# Minibinder variants against a Chloroflexota Fe-S metabolism associated domain-containing protein

Target sequence: MTQLPERLQEIIDDFAALEGQEKLEYLMELSEQLPPLPEWLAARRDEMDMVHECMTTVFVHATRDDDGRLTFYLDVPPESPTVRGYASILQQGLEGVTLPELLAVPTEFYLGLGLQQVLSGQRLTGIGAILAHIKRVGAGA

Starting minibinder: RRRFSKRRARRREKRNSKEYRKYILKLQQLLNALPSGKLSPEEKEAVEKEYERVIYEFAKFLSQ

Folding the sequences together gives this model.
Amino acid sequence: MTQLPERLQEIIDDFAALEGQEKLEYLMELSEQLPPLPEWLAARRDEMDMVHECMTTVFVHATRDDDGRLTFYLDVPPESPTVRGYASILQQGLEGVTLPELLAVPTEFYLGLGLQQVLSGQRLTGIGAILAHIKRVGAGA
Amino acid sequence: RRRFSKRRARRREKRNSKEYRKYILKLQQLLNALPSGKLSPEEKEAVEKEYERVIYEFAKFLSQ
């Protein structure tokens, strides 16, 4: 069973069609799409889960609806557009998944994006940790 | 599909501009410096911070 959530798979396919600076440009477009935190959560940023592995501050929160479907909220400074772009991929790609669907996403799925062409190894390691945090936060939602 | 979103954001003249090439070369220079083995931990952190700063400026350039 290697099915990814449909939206996440679409984004991966889009990246697979790109090379080099085209990946970077698309990542920057996705960075602009990350929704701001809603007011109720922005007031409580210090209560969100912090991803320590990134050089940039990344906060994660999740809510679960009555059907068990998850919504993720990610906060990344606009001054960190590469991490912010990846956060946008996760926010969009994981919207509405159930916990089993979330847990089935391989922790290394991001390698399929091919971002090693445009990010340092340290940066890649840091963004790789974000999914693990999302899985923990989703499980506690 | 995704091709349309990418195309609508494109003006070919930016990719051919001198400024675009300066951004790409600077970003490549910074990435290549990190695995050199000559940088202290402090210097590596400074290079990573500069990389993000240049990416931020590049993103602003692309959105103009």

All structures and outcomes here are computed, and none is confirmed by experiment.

## Round 1: Arg10 to Glu and Tyr56 to Lys

Binder Arg10, in helix 1, has no lasting target contact, while Tyr56, in helix 3, rests against target Pro78 and Glu79. Given both changes, the variant is expected to bind less well than the starting design. Its placement on the target is uncertain. Losing the aromatic packing may matter, but neither change is tested alone.

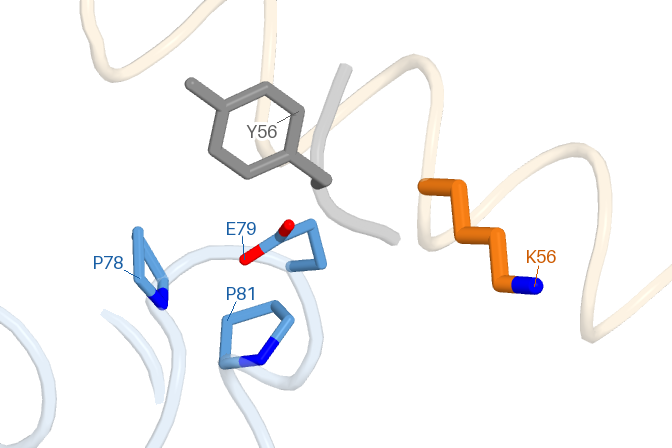
Tyr56 to Lys, with the old side chain gray, the new one orange, and target Pro78, Glu79 and Pro81 blue. Only one of the repeated predictions is pictured each time, with dashes for its possible hydrogen bonds; the text follows the consensus of the predictions, so the two can differ.

## Round 2: Arg2 to Val and Glu48 to Tyr

Binder Arg2, in helix 1, grazes target Tyr26. Binder Glu48, in helix 3, touches target Met55, hydrogen-bonds to Ser120 and forms a salt bridge with Arg123. Applied together, these changes are predicted to harm binding. No reliable pose emerges. Tyrosine cannot keep the salt bridge, which is one possible cause.

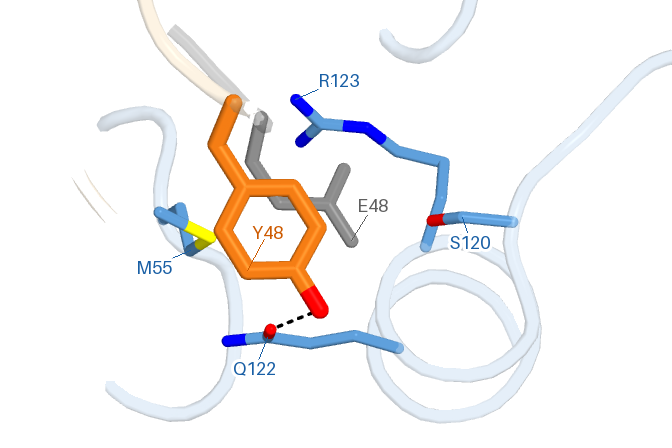
Glu48 to Tyr beside target Met55, Ser120, Gln122 and Arg123.

## Round 3: Lys6 to Arg

Binder Lys6, in helix 1, has no regular partner on the target. The predicted effect of arginine here is roughly neutral. It finds no partner either, consistent with a charge-preserving swap outside the interface.

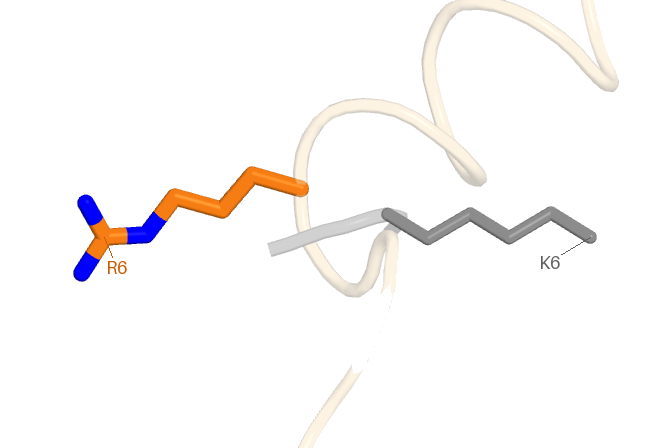
Lys6 to Arg, with the old binder overlaid on the new pose and no target residue close enough to draw.

## Round 4: Leu31 to Val and Glu45 to Lys

Binder Leu31, in helix 2, nestles against target Val118, Leu119 and Ser120, while binder Glu45, in helix 3, brushes target Met55. The pair makes predicted binding weaker. The new contacts are unresolved. Valine may be too short for this patch, though the charge reversal could also contribute.

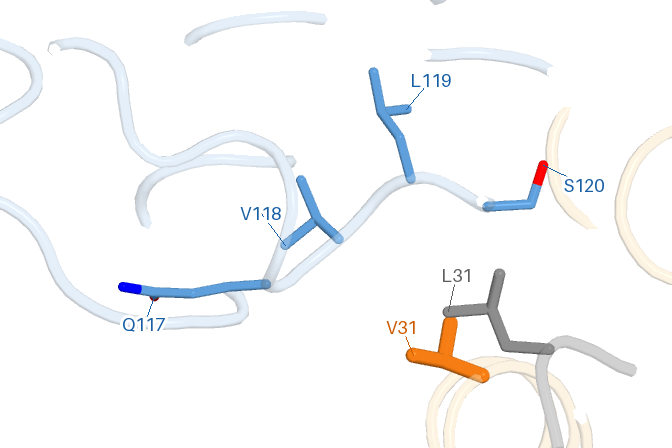
Leu31 to Val near target Val118, Leu119 and Ser120.

## Round 5: Leu34 to Thr

Binder Leu34, in helix 2, only just reaches target Ser120. In the prediction, threonine likely disfavors complex formation. The variant has no dependable pose, and so faint an original contact does not explain the loss. Threonine's lower tendency to form helices might.

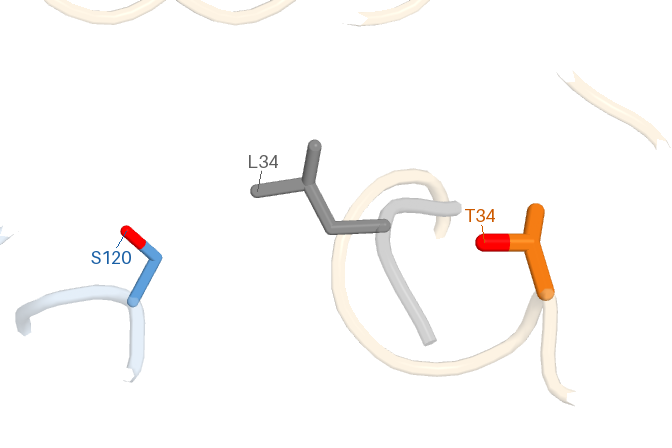
Leu34 to Thr near target Ser120, with the variant overlaid on the earlier pose.

## Round 6: Arg2 to Phe and Lys6 to Tyr

Binder Arg2 skims target Tyr26, and binder Lys6 holds no contact. Relative to the best design so far, still the starting one, predicted binding is about unchanged. Neither ring settles on the target, suggesting that these positions contribute little.

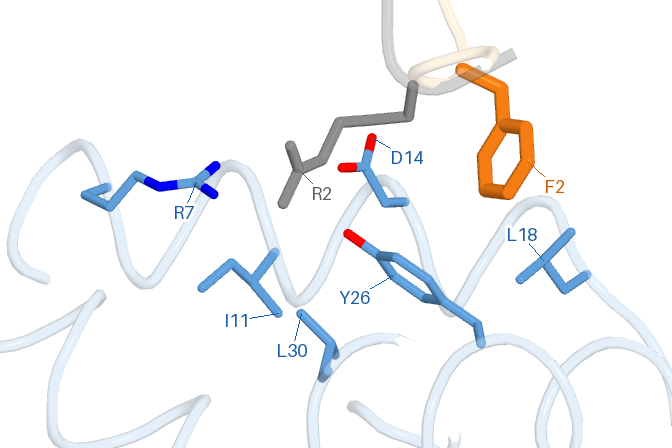
Arg2 to Phe, with target residues including Asp14, Leu18 and Tyr26.

## Round 7: Arg10 to Lys and Glu45 to Tyr

Binder Arg10 lacks a steady partner, and binder Glu45 lightly touches target Met55. Given these changes, the variant is expected to roughly equal the best design so far. Its pose is uncertain, however, so contacts cannot explain the apparent tolerance.

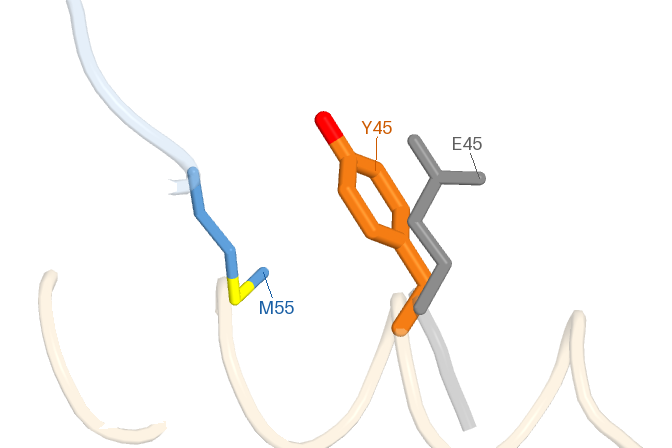
Glu45 to Tyr beside target Met55.

## Round 8: Glu52 to Asp and Tyr56 to Lys

Binder Glu52, in helix 3, hydrogen-bonds to target Thr82 and lies against Arg123 in a salt bridge. Binder Tyr56 covers target Pro78 and Glu79. In this binder, the pair is predicted to be detrimental. The complex cannot be modelled with confidence. Both variants carrying Lys56 lose ground, which casts suspicion on that change without isolating it.

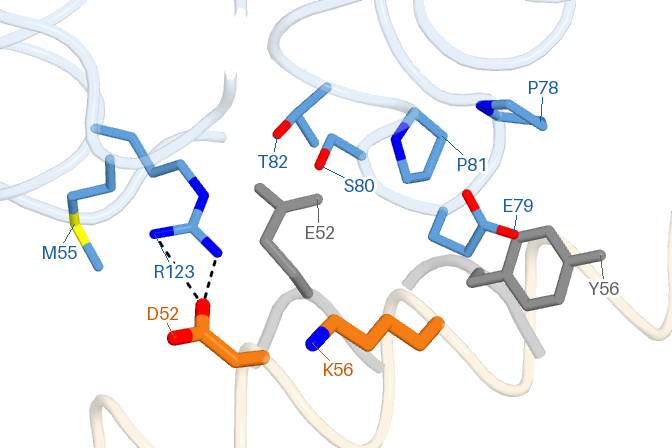
Glu52 to Asp and Tyr56 to Lys near target Pro78, Glu79, Thr82 and Arg123.

## Round 9: Lys6 to Leu and Leu27 to Phe

Binder Lys6 has no persistent contact, and Leu27, in helix 2, grazes target Leu24. The computed effect is unfavorable for binding. No clear pose results. Since position 6 tolerates other replacements, crowding by Phe27 is a plausible but unproven cause.

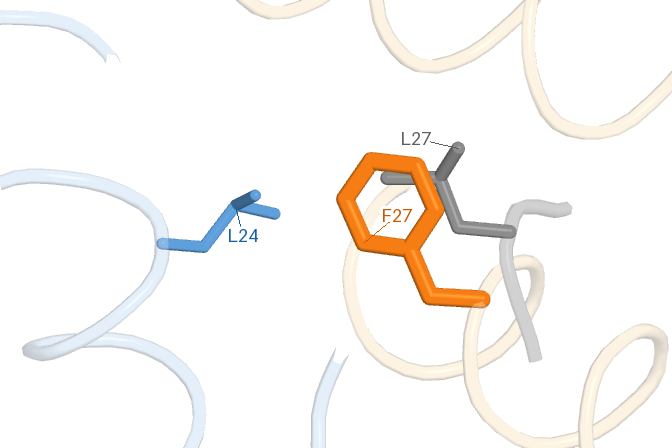
Leu27 to Phe beside target Leu24.

## Round 10: Leu34 to Tyr

Binder Leu34 has only its marginal contact with target Ser120. Tyrosine makes predicted binding little different. It packs against target Ser120 and Gln122 and hydrogen-bonds to the latter. Binder Glu52 also gains contacts with target Ser80, Pro81 and the Thr82 backbone. The added contacts bring no clear advantage, and the change is not kept.

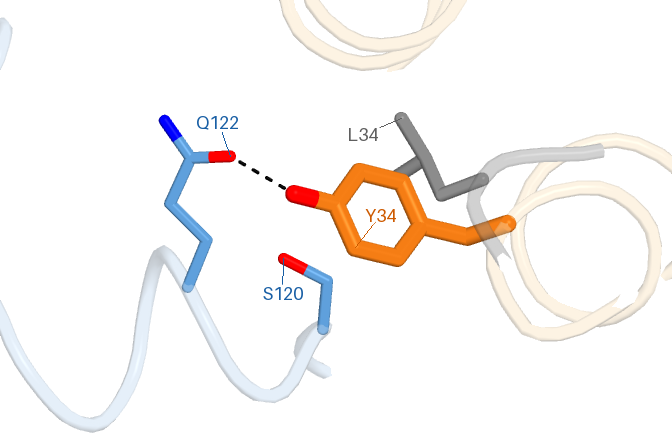
Leu34 to Tyr with target Ser120 and Gln122.

## Round 11: Glu52 to Phe

Binder Glu52 links target Thr82 and Arg123 through polar interactions. Phenylalanine is predicted to disfavor complex formation. Its contacts cannot be assigned, but a bulky nonpolar ring probably suits these polar neighbors poorly. The starting design remains the best so far.

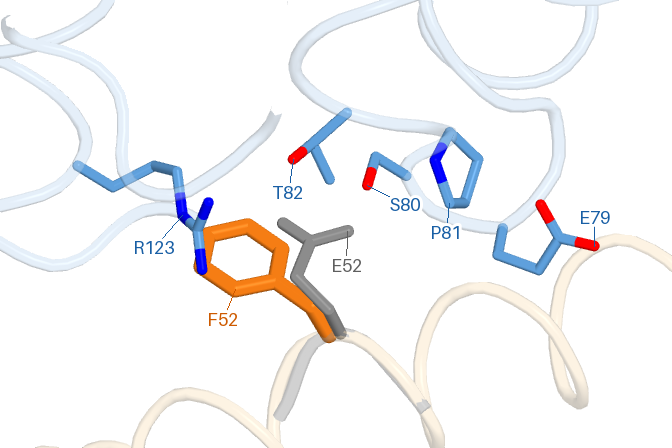
Glu52 to Phe near target Thr82 and Arg123, with the variant overlaid on the earlier pose.

## Round 12: Arg11 to Phe

Binder Arg11, in helix 1, makes no sustained target contact. With phenylalanine, predicted binding improves on the best design so far. The ring lies against target Glu25 and Glu29, plausibly using the nonpolar stems of their side chains. Binder Arg7 gains packing and a hydrogen bond with target Tyr26, and binder Leu62 meets target Met28. Phe11 is carried forward.

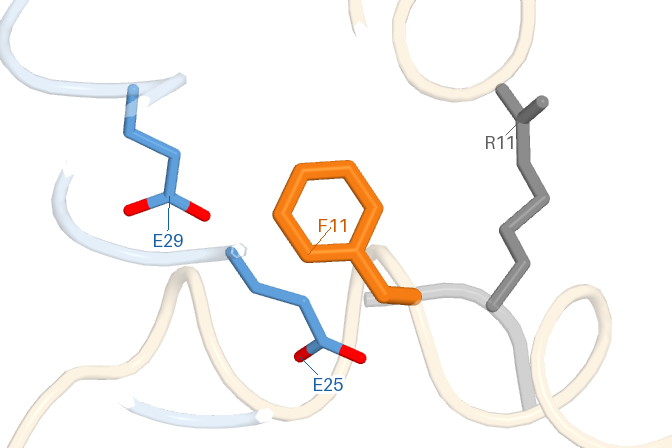
Arg11 to Phe beside target Glu25 and Glu29, with the old binder overlaid on the new pose.

## Round 13: Tyr20 to Glu

Binder Tyr20, in helix 2, rests on target Gln21 and Glu25 and hydrogen-bonds to the latter. Given glutamate here, the variant is expected to fall far short of the best design so far. It has no trustworthy pose. The likely cost is twofold: the ring is lost, and a negative charge faces target Glu25.

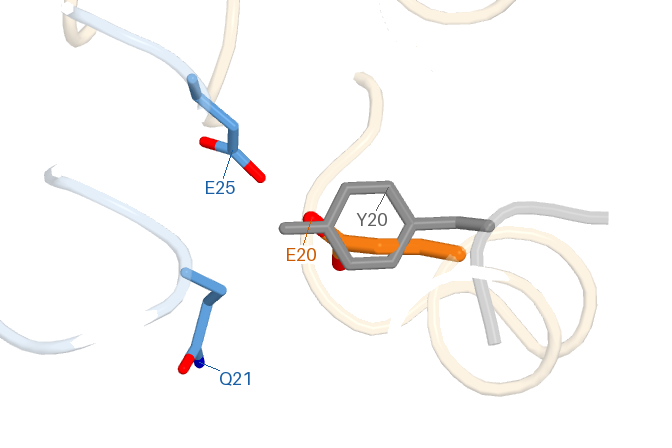
Tyr20 to Glu near target Gln21 and Glu25.

## Round 14: Glu52 to Asn

Binder Glu52 still hydrogen-bonds to target Thr82 and pairs with Arg123. Applied to the Phe11 design, asparagine is predicted to be about neutral for binding. It only brushes target Glu79 and Arg123, so the salt bridge appears dispensable here, at least with a compact polar replacement. Glu52 stays.

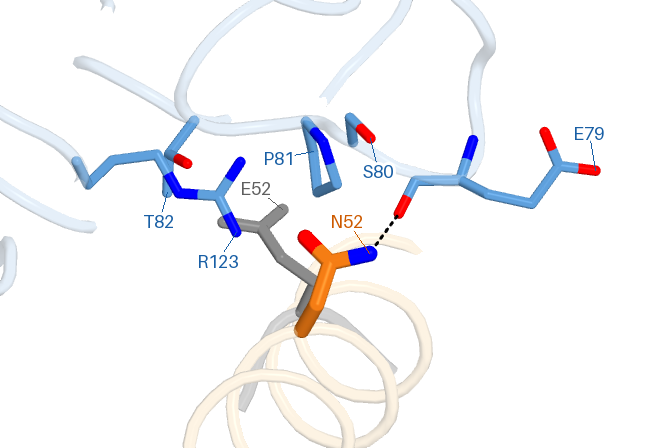
Glu52 to Asn near target Glu79, Thr82 and Arg123.

## Round 15: Phe11 to Lys

Binder Phe11 lies across target Glu25 and Glu29. The predicted effect of lysine is strongly unfavorable. Lys11 forms a salt bridge with target Glu29, while binder Arg7 loses its own bridge to that residue and its contacts with target Tyr26. With both arginine and lysine trailing phenylalanine, packing seems to matter more here than complementary charge.

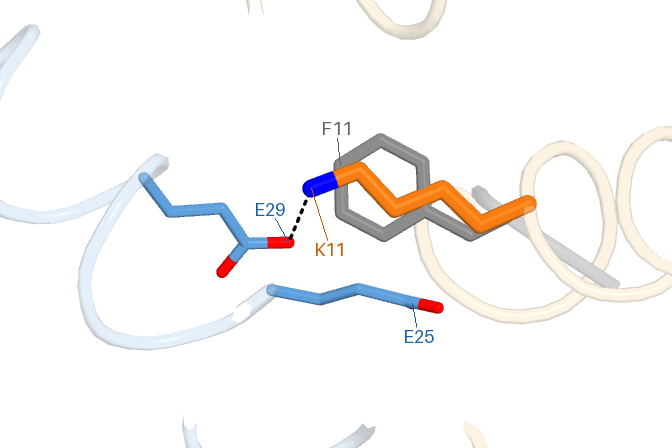
Phe11 to Lys beside target Glu25 and Glu29.

## Round 16: Arg7 to Leu

Binder Arg7, in helix 1, packs against and hydrogen-bonds to target Tyr26 and forms a salt bridge with Glu29. Leucine makes predicted binding stronger. It fits against target Leu18, Glu25 and Tyr26, and binder Phe4 now reaches target Leu18 too. Burying this partly hydrophobic patch probably outweighs the lost polar bonds. Leu7 is carried forward.

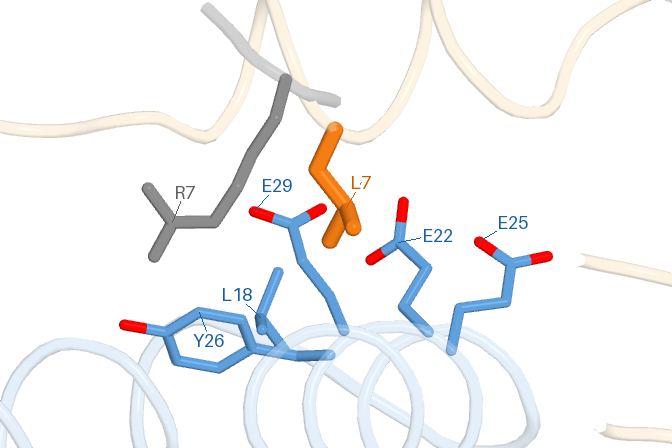
Arg7 to Leu among target Leu18, Glu22, Glu25, Tyr26 and Glu29.

## Round 17: Phe4 to Arg and Leu31 to Ile

Binder Phe4, in helix 1, touches target Asp14, Ala17 and Leu18, while binder Leu31 sits against target Val118, Leu119 and Ser120. Together, the changes are predicted to favor complex formation strongly.

Arg4 hydrogen-bonds to the backbone of target Ala17 and forms a salt bridge with Glu22, while Ile31 keeps leucine's partners. Binder Arg3 gains packing against target Asp14, Leu18 and Tyr26. Binder Arg8 loses its bridge to target Glu22, and binder Arg15 its packing against target Glu25. The rearranged helix 1 contacts may explain the gain, but isoleucine could also contribute. Both changes are kept.

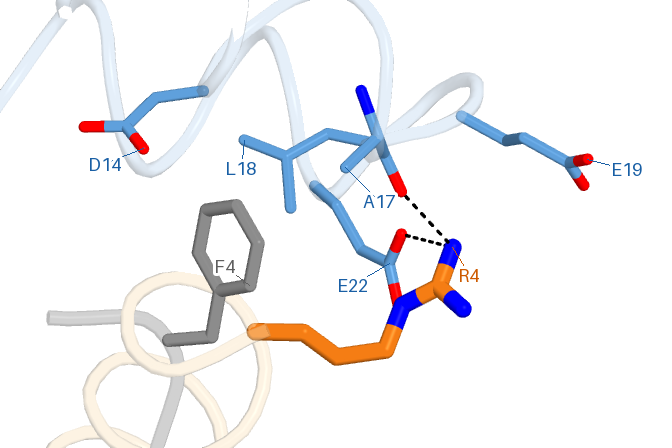
Phe4 to Arg near target Asp14, Ala17, Leu18 and Glu22.

## The best design and what the predictions favor

The best design overall carries Phe4 to Arg, Arg7 to Leu, Arg11 to Phe and Leu31 to Ile. It has a confidently modelled interface and is predicted to bind far better than the start.

Final sequence: RRRRSKLRARFREKRNSKEYRKYILKLQQLINALPSGKLSPEEKEAVEKEYERVIYEFAKFLSQ

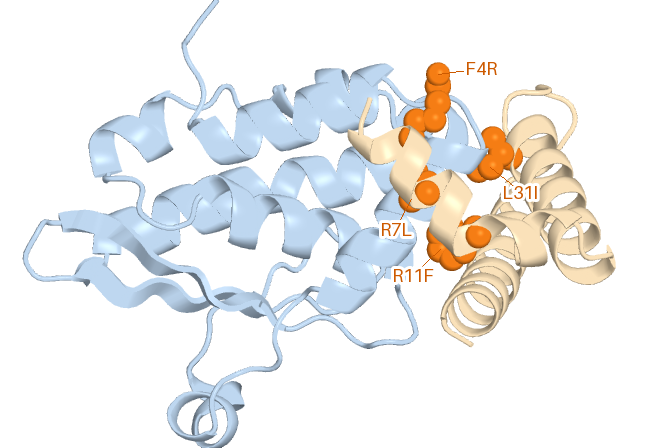
The final complex, with the target pale blue, the binder pale orange and side chains that differ from the start as orange spheres.

Along binder helix 1, the predictions favor hydrophobic Leu7 and Phe11 against target Leu18, Glu25, Tyr26 and Glu29, despite the acidity of that surface. Positive charges surround them: binder Arg3 pairs with target Asp14, Arg4 with Glu22, Arg10 with Glu29 and Glu32, and Arg15 with Glu25.

In helix 2, they favor tyrosine at position 20 and leucine or isoleucine at 31. In helix 3, the favored design keeps Glu48, Tyr56 and a polar residue at 52, although the evidence for the first two comes from paired changes. Binder Ile55, Ala59 and Leu62 cover target Met28, but are not varied.

The predictions argue against glutamate at binder position 20, lysine or arginine at 11, threonine at 34 and phenylalanine at 52. An extra hydrogen bond or salt bridge does not by itself ensure stronger predicted binding.